# Mutating a minibinder against a YHS domain protein

The target is a YHS domain protein from Gammaproteobacteria, possibly just one domain of the full protein.

Target sequence: MKKRFTLKALFTAVAITASSFSFAGVDTQTDSNDVILAGHDAVAYFTQNKPVLGQAQYTAVHDDAIYRFSSAQNRDAFNANPEKYAPAYGGFCAFGATFGKKFDIDGKAFEIVDGKLYVNKNPEVYKAWKKDIPKHLIEANEQWPSIEFTPSGEL

Its site combines a largely hydrophobic stretch near the N-terminus with a surface of strands bordered by acidic loops and a helix. The binder is an 86-residue minibinder that meets this site with three helices and a loop.

Starting binder sequence: EIDFRPAKSPEERKIVESAYEKMKGIAEIAEKYPIPESIKRYLELLARSLYKYLDEKGPEGAEEFLEGAAGELERIYEELKRRYLQ

Predicted starting complex, target first:
């Protein structure tokens, strides 16, 4: 009886795989709990045009990253079309991608360009990037294929 | 390995058992098949958060947390079932 509650396969599997395993795959900008966008709601950038922190109970998983949402409605909207709301460049700083670099972000600096979410390290970096977005996107798109699967610490 | 702690009340036990049942199908698949690492980390995050909500918000807050997560757990289970059990 108590073994099922404390030992069963569900928690054994979670505990075994939650520790230091590393798998090759898409590199995304996440925190130590694999949360993308510094915990901000990916849908809210589109619907509210501002950074909105998500909550731990409204989550979805996509491309090996955990997204947090401010509501179940936003979580469900994301799940209906994840590619619509997922950030460019794996959620790393769009300005960093211009230079072939992967920089973390604080979730507060963003822009939607032609229906795609771009994030920047912080508002100061966003101001610099905003000066010539078309140029920076061209340069980032040239760089991204060569760094997409490379861990940020190796660039 | 995450061990659920002994329940402090009948209400806490009911909520923990509900979380266990919602995660059970996914965990059984994860024992037999190589599921995405993010899904495994998500289950661990939910298990840890459940106890945080119990401690900070009581049984009612933990129940709200679990209800909010239930839709994603169901989506993950159905996707894994489609991938591995058919």
């Amino acid at each position: 009886m108590k073994k099922r509650f404390t030992l069963k396969a569900l928690f054994t599997a979670v505990a075994i795989t939650a520790s230091s395993f590393s798998f090759a795959g898409v590199d995304t900008q996440t925190d130590s709990n694999d949360v993308i966008l510094a915990g901000h709601d990916a849908v809210a950038y589109f619907t509210q045009n501002k950074p909105v922190l998500g909550q731990a109970q409204y989550t979805a998983v996509h491309d090996d990253a955990i997204y947090r949402f401010s509501s179940a409605q936003n979580r469900d909207a994301f799940n209906a079309n994840p590619e619509k709301y997922a950030p460019a460049y794996g959620g790393f700083c769009a300005f960093g991608a211009t230079f072939g670099k992967k920089f973390d972000i604080d979730g507060k600096a963003f822009e939607i360009v032609d229906g795609k979410l771009y994030v920047n390290k912080n508002p100061e970096v966003y101001k610099a990037w905003k000066k010539d977005i078309p140029k920076h996107l061209i340069e980032a798109n040239e760089q991204w294929p060569s760094i997409e699967f490379t861990p940020s610490g190796e660039l | 390995e995450i061990d659920f702690r002994p329940a402090k009340s009948p209400e806490e036990r009911k909520i923990v058992e509900s979380a266990y049942e919602k995660m059970k199908g996914i965990a059984e698949i994860a024992e037999k098949y190589p599921i995405p690492e993010s899904i495994k980390r998500y289950l661990e995050l939910l298990a840890r958060s459940l106890y945080k909500y119990l401690d900070e918000k009581g049984p009612e807050g933990a129940e709200e947390f679990l209800e909010g997560a239930a839709g994603e757990l169901e989506r993950i289970y159905e996707e894994l079932k489609r991938r591995y059990l058919q």

All structures and effects on binding described here come from computation, not from experiment. Each design is made from the running best, which at first is the starting binder.

## Design 1: Phe4Arg

Phe4, in the binder's N-terminal loop, rests against target Phe11. Is binding tighter or looser after Phe4Arg?

Prediction: Much looser. The variant has no reliable placement on the target. A charged arginine is probably a poor substitute for a ring lying against another hydrophobic ring.

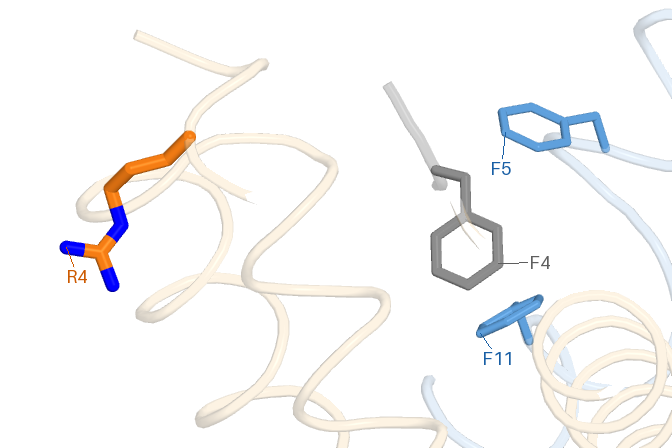
Phe4Arg is laid onto the earlier pose near target Phe5 and Phe11, with the old side chain gray, the new one orange and target residues blue. Only one of the repeated predictions is pictured each time, with dashes for its possible hydrogen bonds; a bond that most other predictions lack is treated as absent in the text.

## Design 2: Arg75Ser

Binder Arg75, on helix 3, hydrogen-bonds to the backbone of target Val61 and lies against target Asn79. Does Arg75Ser damage binding?

Prediction: It does; binding suffers badly. No convincing complex emerges. Serine can form hydrogen bonds, but it is likely too short to reach the partners that arginine does.

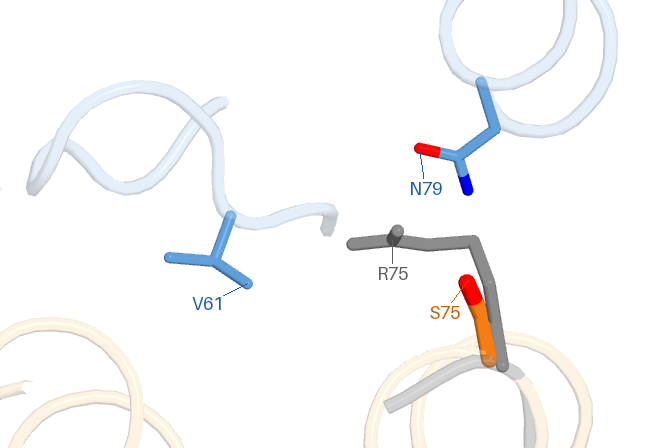
Arg75Ser is overlaid on the earlier pose beside target Val61 and Asn79.

## Design 3: Phe4Val

Valine puts a small, branched side chain where binder Phe4 meets target Phe11. Would Phe4Val count as an affinity-maturing mutation?

Prediction: No, it erodes affinity. The binding arrangement is uncertain. The loss is milder than with arginine, suggesting that hydrophobic character helps here but does not replace the size and flat face of phenylalanine.

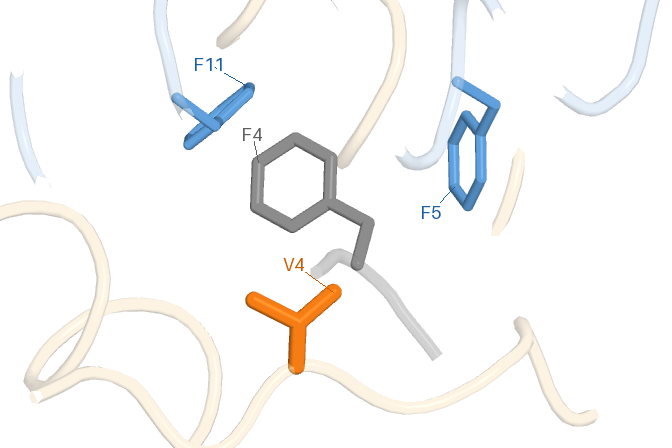
Phe4Val is overlaid on the earlier pose near target Phe5 and Phe11.

## Design 4: Glu72Asp

Glu72, on binder helix 3, touches target Thr59 and Ala60 and hydrogen-bonds to the target's Asn79 and Val61 backbone. Claim: the Glu72Asp variant and the running best bind about equally. True or false?

Prediction: False; the variant binds far worse. Its contacts cannot be assigned with confidence. Aspartate keeps the charge but is one methylene shorter, so reach appears to matter.

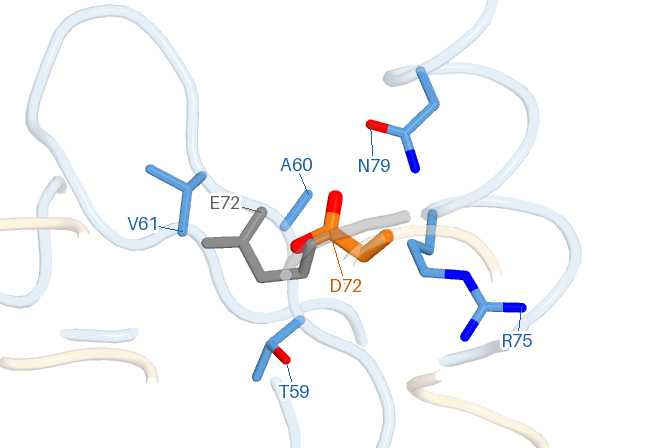
Glu72Asp is shown with target Thr59, Ala60, Val61, Arg75 and Asn79.

## Design 5: Ser38Glu

Ser38, on binder helix 2, sits against target Asp64 and hydrogen-bonds to it. You are deciding whether to order the Ser38Glu variant. Does it bind better or worse than the running best?

Prediction: Worse; binding drops sharply. The variant finds no dependable pose. A plausible cause is repulsion between the new carboxylate and target Asp64.

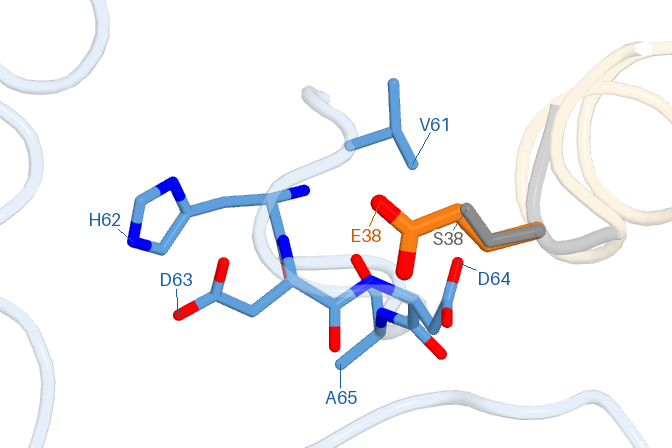
Ser38Glu is overlaid on the earlier pose beside target Val61 through Ala65.

## Design 6: Tyr42Trp

Tyr42, on binder helix 2, hydrogen-bonds to target Thr59 and leans on both that residue and target Ile66. Is binding tighter or looser after Tyr42Trp?

Prediction: Tighter, and this design becomes the running best. Trp42 keeps the hydrogen bond and lies against target Val61 and Ile66. The larger indole probably covers these hydrophobic strand residues better while still offering a donor. The binder also shifts: its Phe4, Tyr20 and Met23 leave target Phe11, and its Tyr20 meets target Phe5.

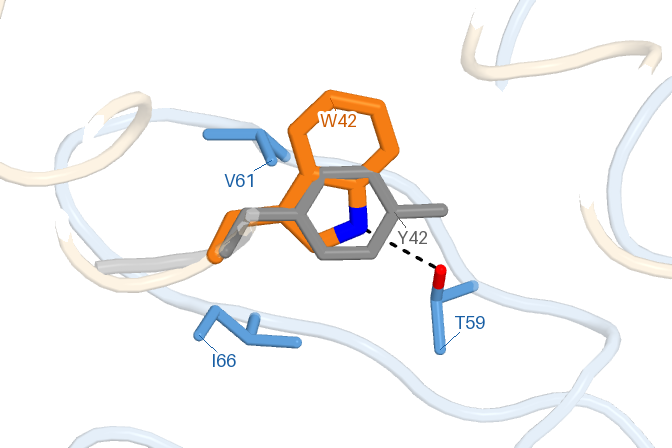
Tyr42Trp is shown in the new pose with target Thr59, Val61 and Ile66.

## Design 7: Ala69Leu

Ala69, on binder helix 3, shares a backbone-to-backbone hydrogen bond with target Gln57. Does Ala69Leu harm binding?

Prediction: It does; binding suffers greatly. No well-defined complex results. Where two backbones approach this closely, there is probably too little room for leucine.

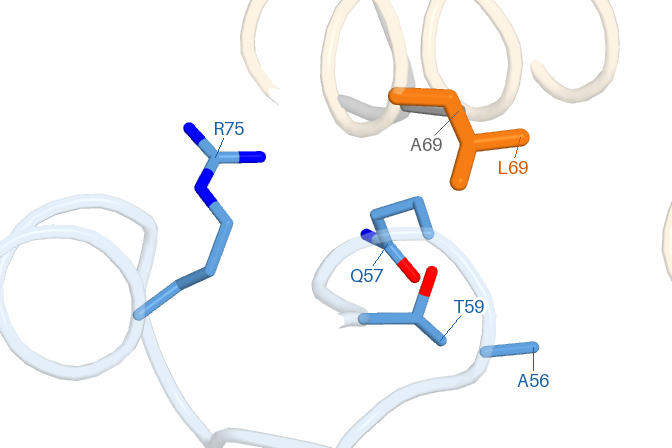
Ala69Leu is overlaid on the earlier pose near target Ala56, Gln57, Thr59 and Arg75.

## Design 8: Arg75Tyr

In the running best, binder Arg75 touches target Asn79 and hydrogen-bonds to it. Would Arg75Tyr mature affinity?

Prediction: No, affinity declines. Tyr75 still touches target Asn79 but makes no hydrogen bond to it. The pose moves, and binder Glu72 loses its bond to the target's Val61 backbone. A rigid ring seems less able than flexible arginine to support these polar contacts.

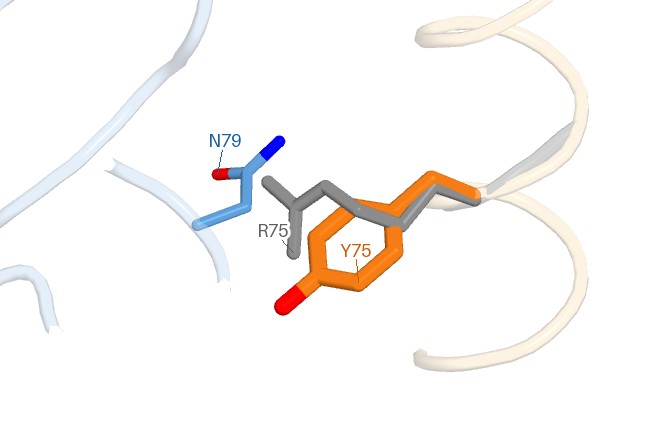
Arg75Tyr is shown in the new pose beside target Asn79.

## Design 9: Leu45Tyr

Leu45, on binder helix 2, only grazes target Val35 and Ile66. Claim: the Leu45Tyr variant and the running best bind about equally. True or false?

Prediction: False; the variant binds better. In an adjusted pose, Tyr45 settles against target Val35, Ala56, Thr59 and Ile66 and hydrogen-bonds to target Arg68. Its ring likely fills space that leucine leaves open, while its hydroxyl suits the polar edge. The running best now carries Tyr42Trp + Leu45Tyr.

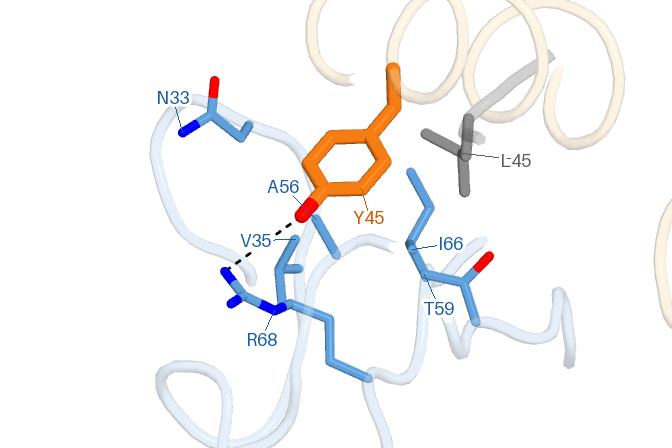
Leu45Tyr is shown with target Asn33, Val35, Ala56, Thr59, Ile66 and Arg68.

## Design 10: Glu17Ile

Glu17, on binder helix 1, makes no lasting contact with the target. If you order the Glu17Ile variant, should you expect better or worse binding than from the running best?

Prediction: Neither; it is about the same. Ile17 does not consistently reach the target either, which probably explains why such a different side chain matters so little. The mutation is not kept.

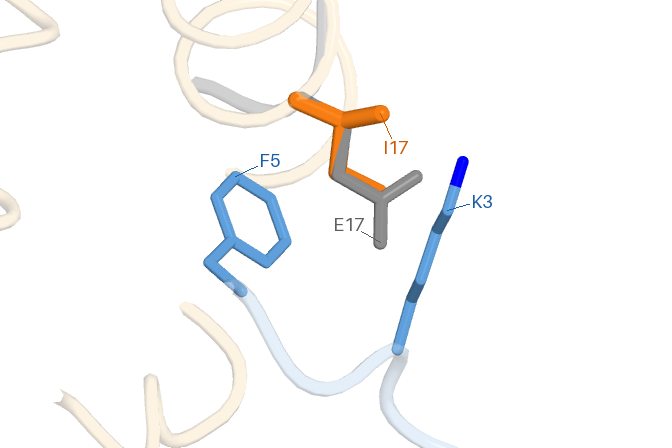
Glu17Ile is shown with target Lys3 and Phe5.

## Design 11: Gly68Leu

Gly68, on binder helix 3, hydrogen-bonds through its backbone to the target's Arg75. Is binding tighter or looser after Gly68Leu?

Prediction: Far looser. The variant cannot be placed reliably. As at neighboring binder position 69, added bulk may keep helix 3 from approaching the target.

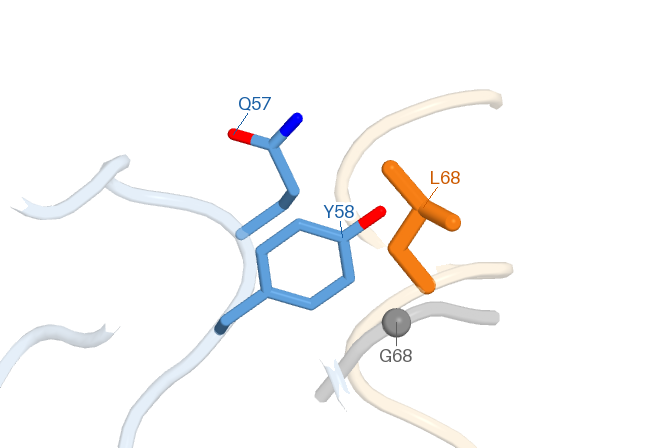
Gly68Leu is shown beside target Gln57 and Tyr58.

## Design 12: Glu72Asn

Binder Glu72 now rests on target Ala60 and hydrogen-bonds to target Asn79. Does Glu72Asn damage binding?

Prediction: It does, severely. No trustworthy pose is found. Asparagine is neutral but shares aspartate's short length, which again suggests that a polar group must extend far enough to be useful here.

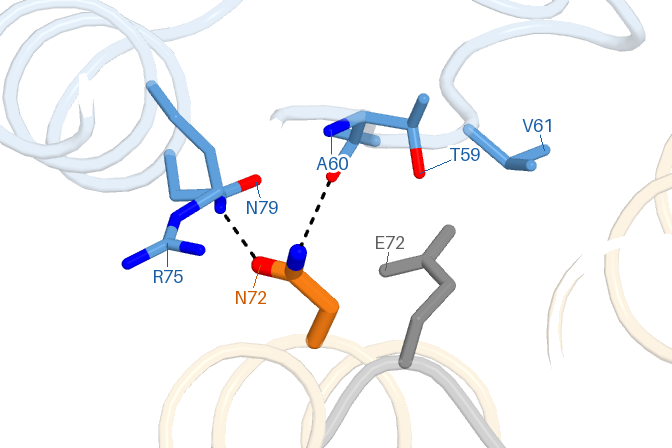
Glu72Asn is shown with target Thr59, Ala60, Val61, Arg75 and Asn79.

## Design 13: Phe65Tyr

Phe65, on binder helix 3, lies against the target loop residues Ala56 and Gln57. Would adding a hydroxyl through Phe65Tyr be affinity-maturing?

Prediction: No, it erodes affinity steeply. Tyr65 touches the same residues, but the binder moves and its Tyr45 loses the hydrogen bond to target Arg68. Binder Arg41 gains a salt bridge to target Asp64, and binder Tyr53 reaches target Ala56. The hydroxyl may force a poorer fit, though these contacts do not explain so large a loss.

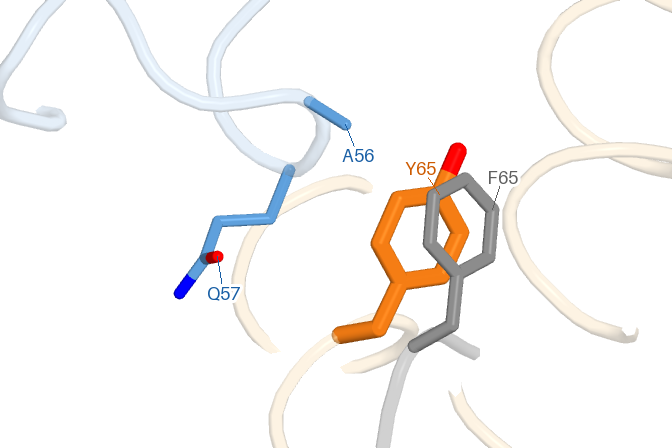
Phe65Tyr is shown in the new pose with target Ala56 and Gln57.

## Design 14: Arg41Asp

Arg41, on binder helix 2, forms a salt bridge with target Asp34. Claim: the Arg41Asp variant and the running best bind about equally. True or false?

Prediction: False; the variant binds much worse. Asp41 sits against target Asp34, so repulsion presumably replaces attraction. The pose changes and binder Ile2 picks up target Leu7, which evidently does not compensate.

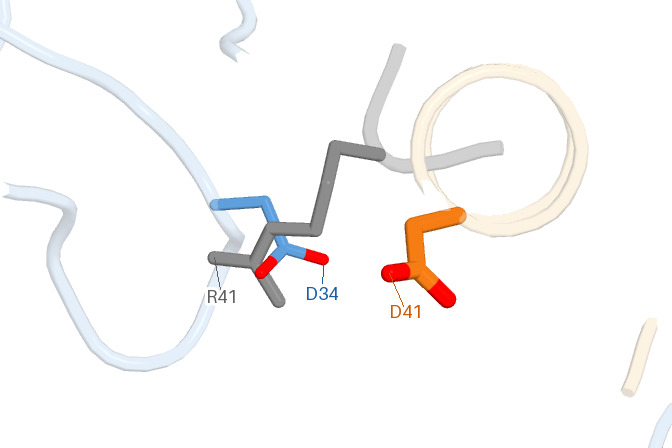
Arg41Asp is shown in the new pose beside target Asp34.

## Design 15: Glu72Phe

Glu72Phe puts an aromatic ring where the binder's glutamate contacts target Ala60 and Asn79. You are weighing an order for this variant. Does it bind better or worse than the running best?

Prediction: Worse; binding drops a long way. The complex is too uncertain to interpret. The phenylalanine side chain is large but cannot replace the hydrogen bond, so this position seems to need polarity as well as length.

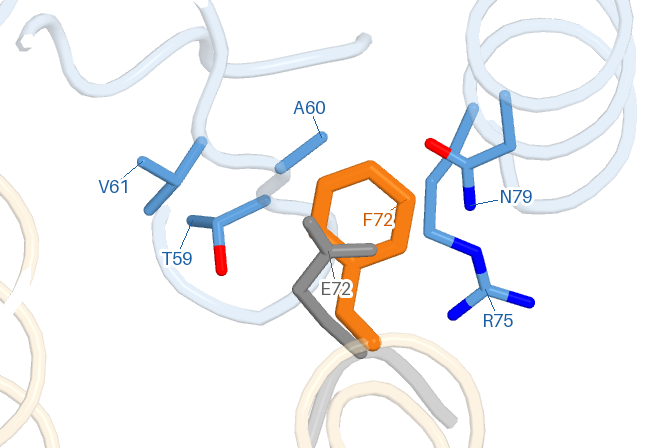
Glu72Phe is shown with target Thr59, Ala60, Val61, Arg75 and Asn79.

## Design 16: Arg75Thr

Binder Arg75 still lies against target Asn79 and hydrogen-bonds to it. Is binding tighter or looser after Arg75Thr?

Prediction: Looser. Thr75 has no persistent target contact. Together with the serine and tyrosine variants, this suggests that the position favors a long, flexible hydrogen-bond donor.

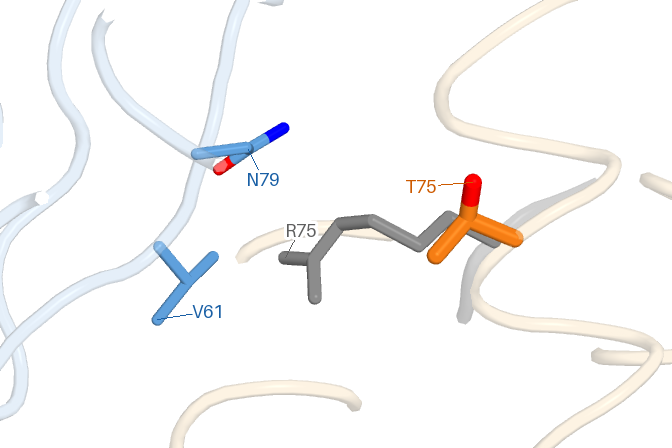
Arg75Thr is shown with target Val61 and Asn79.

## Design 17: Ser38Ile

Binder Ser38 touches target Asp64 and hydrogen-bonds to it. Isoleucine replaces this small polar side chain with a branched hydrocarbon. Does Ser38Ile damage binding?

Prediction: It doesn't; binding improves greatly, and the mutation joins the running best. Ile38 gives up the hydrogen bond but nestles among target Asp34, Val61, Asp64 and Ala65. It probably helps by burying more surface without the negative charge that glutamate brings. The binder also repositions, bringing its Glu1, Ile2 and Pro34 against target Lys8, Leu7 and Phe21, respectively, and these contacts may contribute.

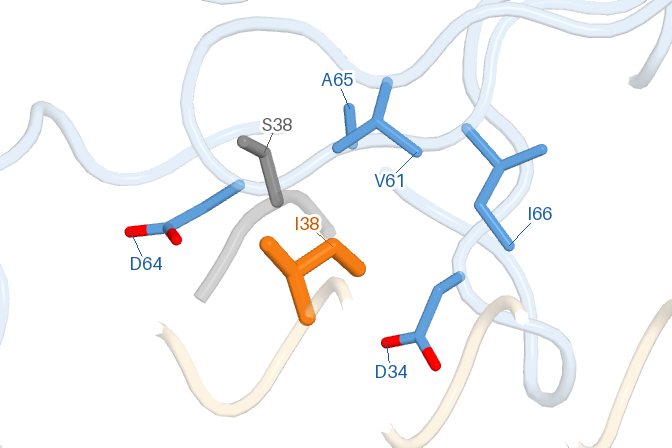
Ser38Ile is shown in the new pose with target Asp34, Val61, Asp64, Ala65 and Ile66.

## Tyr42Trp + Leu45Tyr + Ser38Ile

The best design overall carries Tyr42Trp + Leu45Tyr + Ser38Ile, all on helix 2. It is predicted to bind far better than the starting binder, and its interface is modelled with confidence.

Final binder sequence: EIDFRPAKSPEERKIVESAYEKMKGIAEIAEKYPIPEIIKRWLEYLARSLYKYLDEKGPEGAEEFLEGAAGELERIYEELKRRYLQ

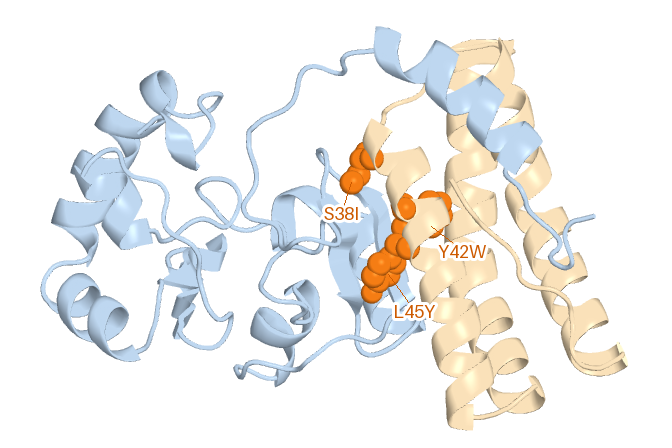
The final complex has the target in pale blue and the binder in pale orange, with side chains that differ from the start as orange spheres.

## What this target wants from a binder

On binder helix 2, the predictions favor fuller hydrophobic coverage around target Val35, Val61 and Ile66. That means a branched nonpolar side chain at position 38 and large aromatics that can hydrogen-bond at 42 and 45, where tryptophan reaches target Thr59 and tyrosine reaches target Arg68. They also favor keeping a positive charge at binder position 41, opposite target Asp34.

On binder helix 3, they favor the original residues: small Gly68 and Ala69 where the backbone meets the target, Phe65 without a hydroxyl, and long, polar Glu72 and Arg75 facing target Asn79. In the N-terminal loop, binder Phe4 is preferred over arginine or valine in the starting pose, although its partner changes from target Phe11 to Leu7 by the final design.

The predictions argue against acidic residues at binder positions 38 and 41, bulk at 68 and 69, and shorter or aromatic replacements at 72 and 75. Added hydrophobicity at position 17, which makes no sustained target contact, brings no predicted gain.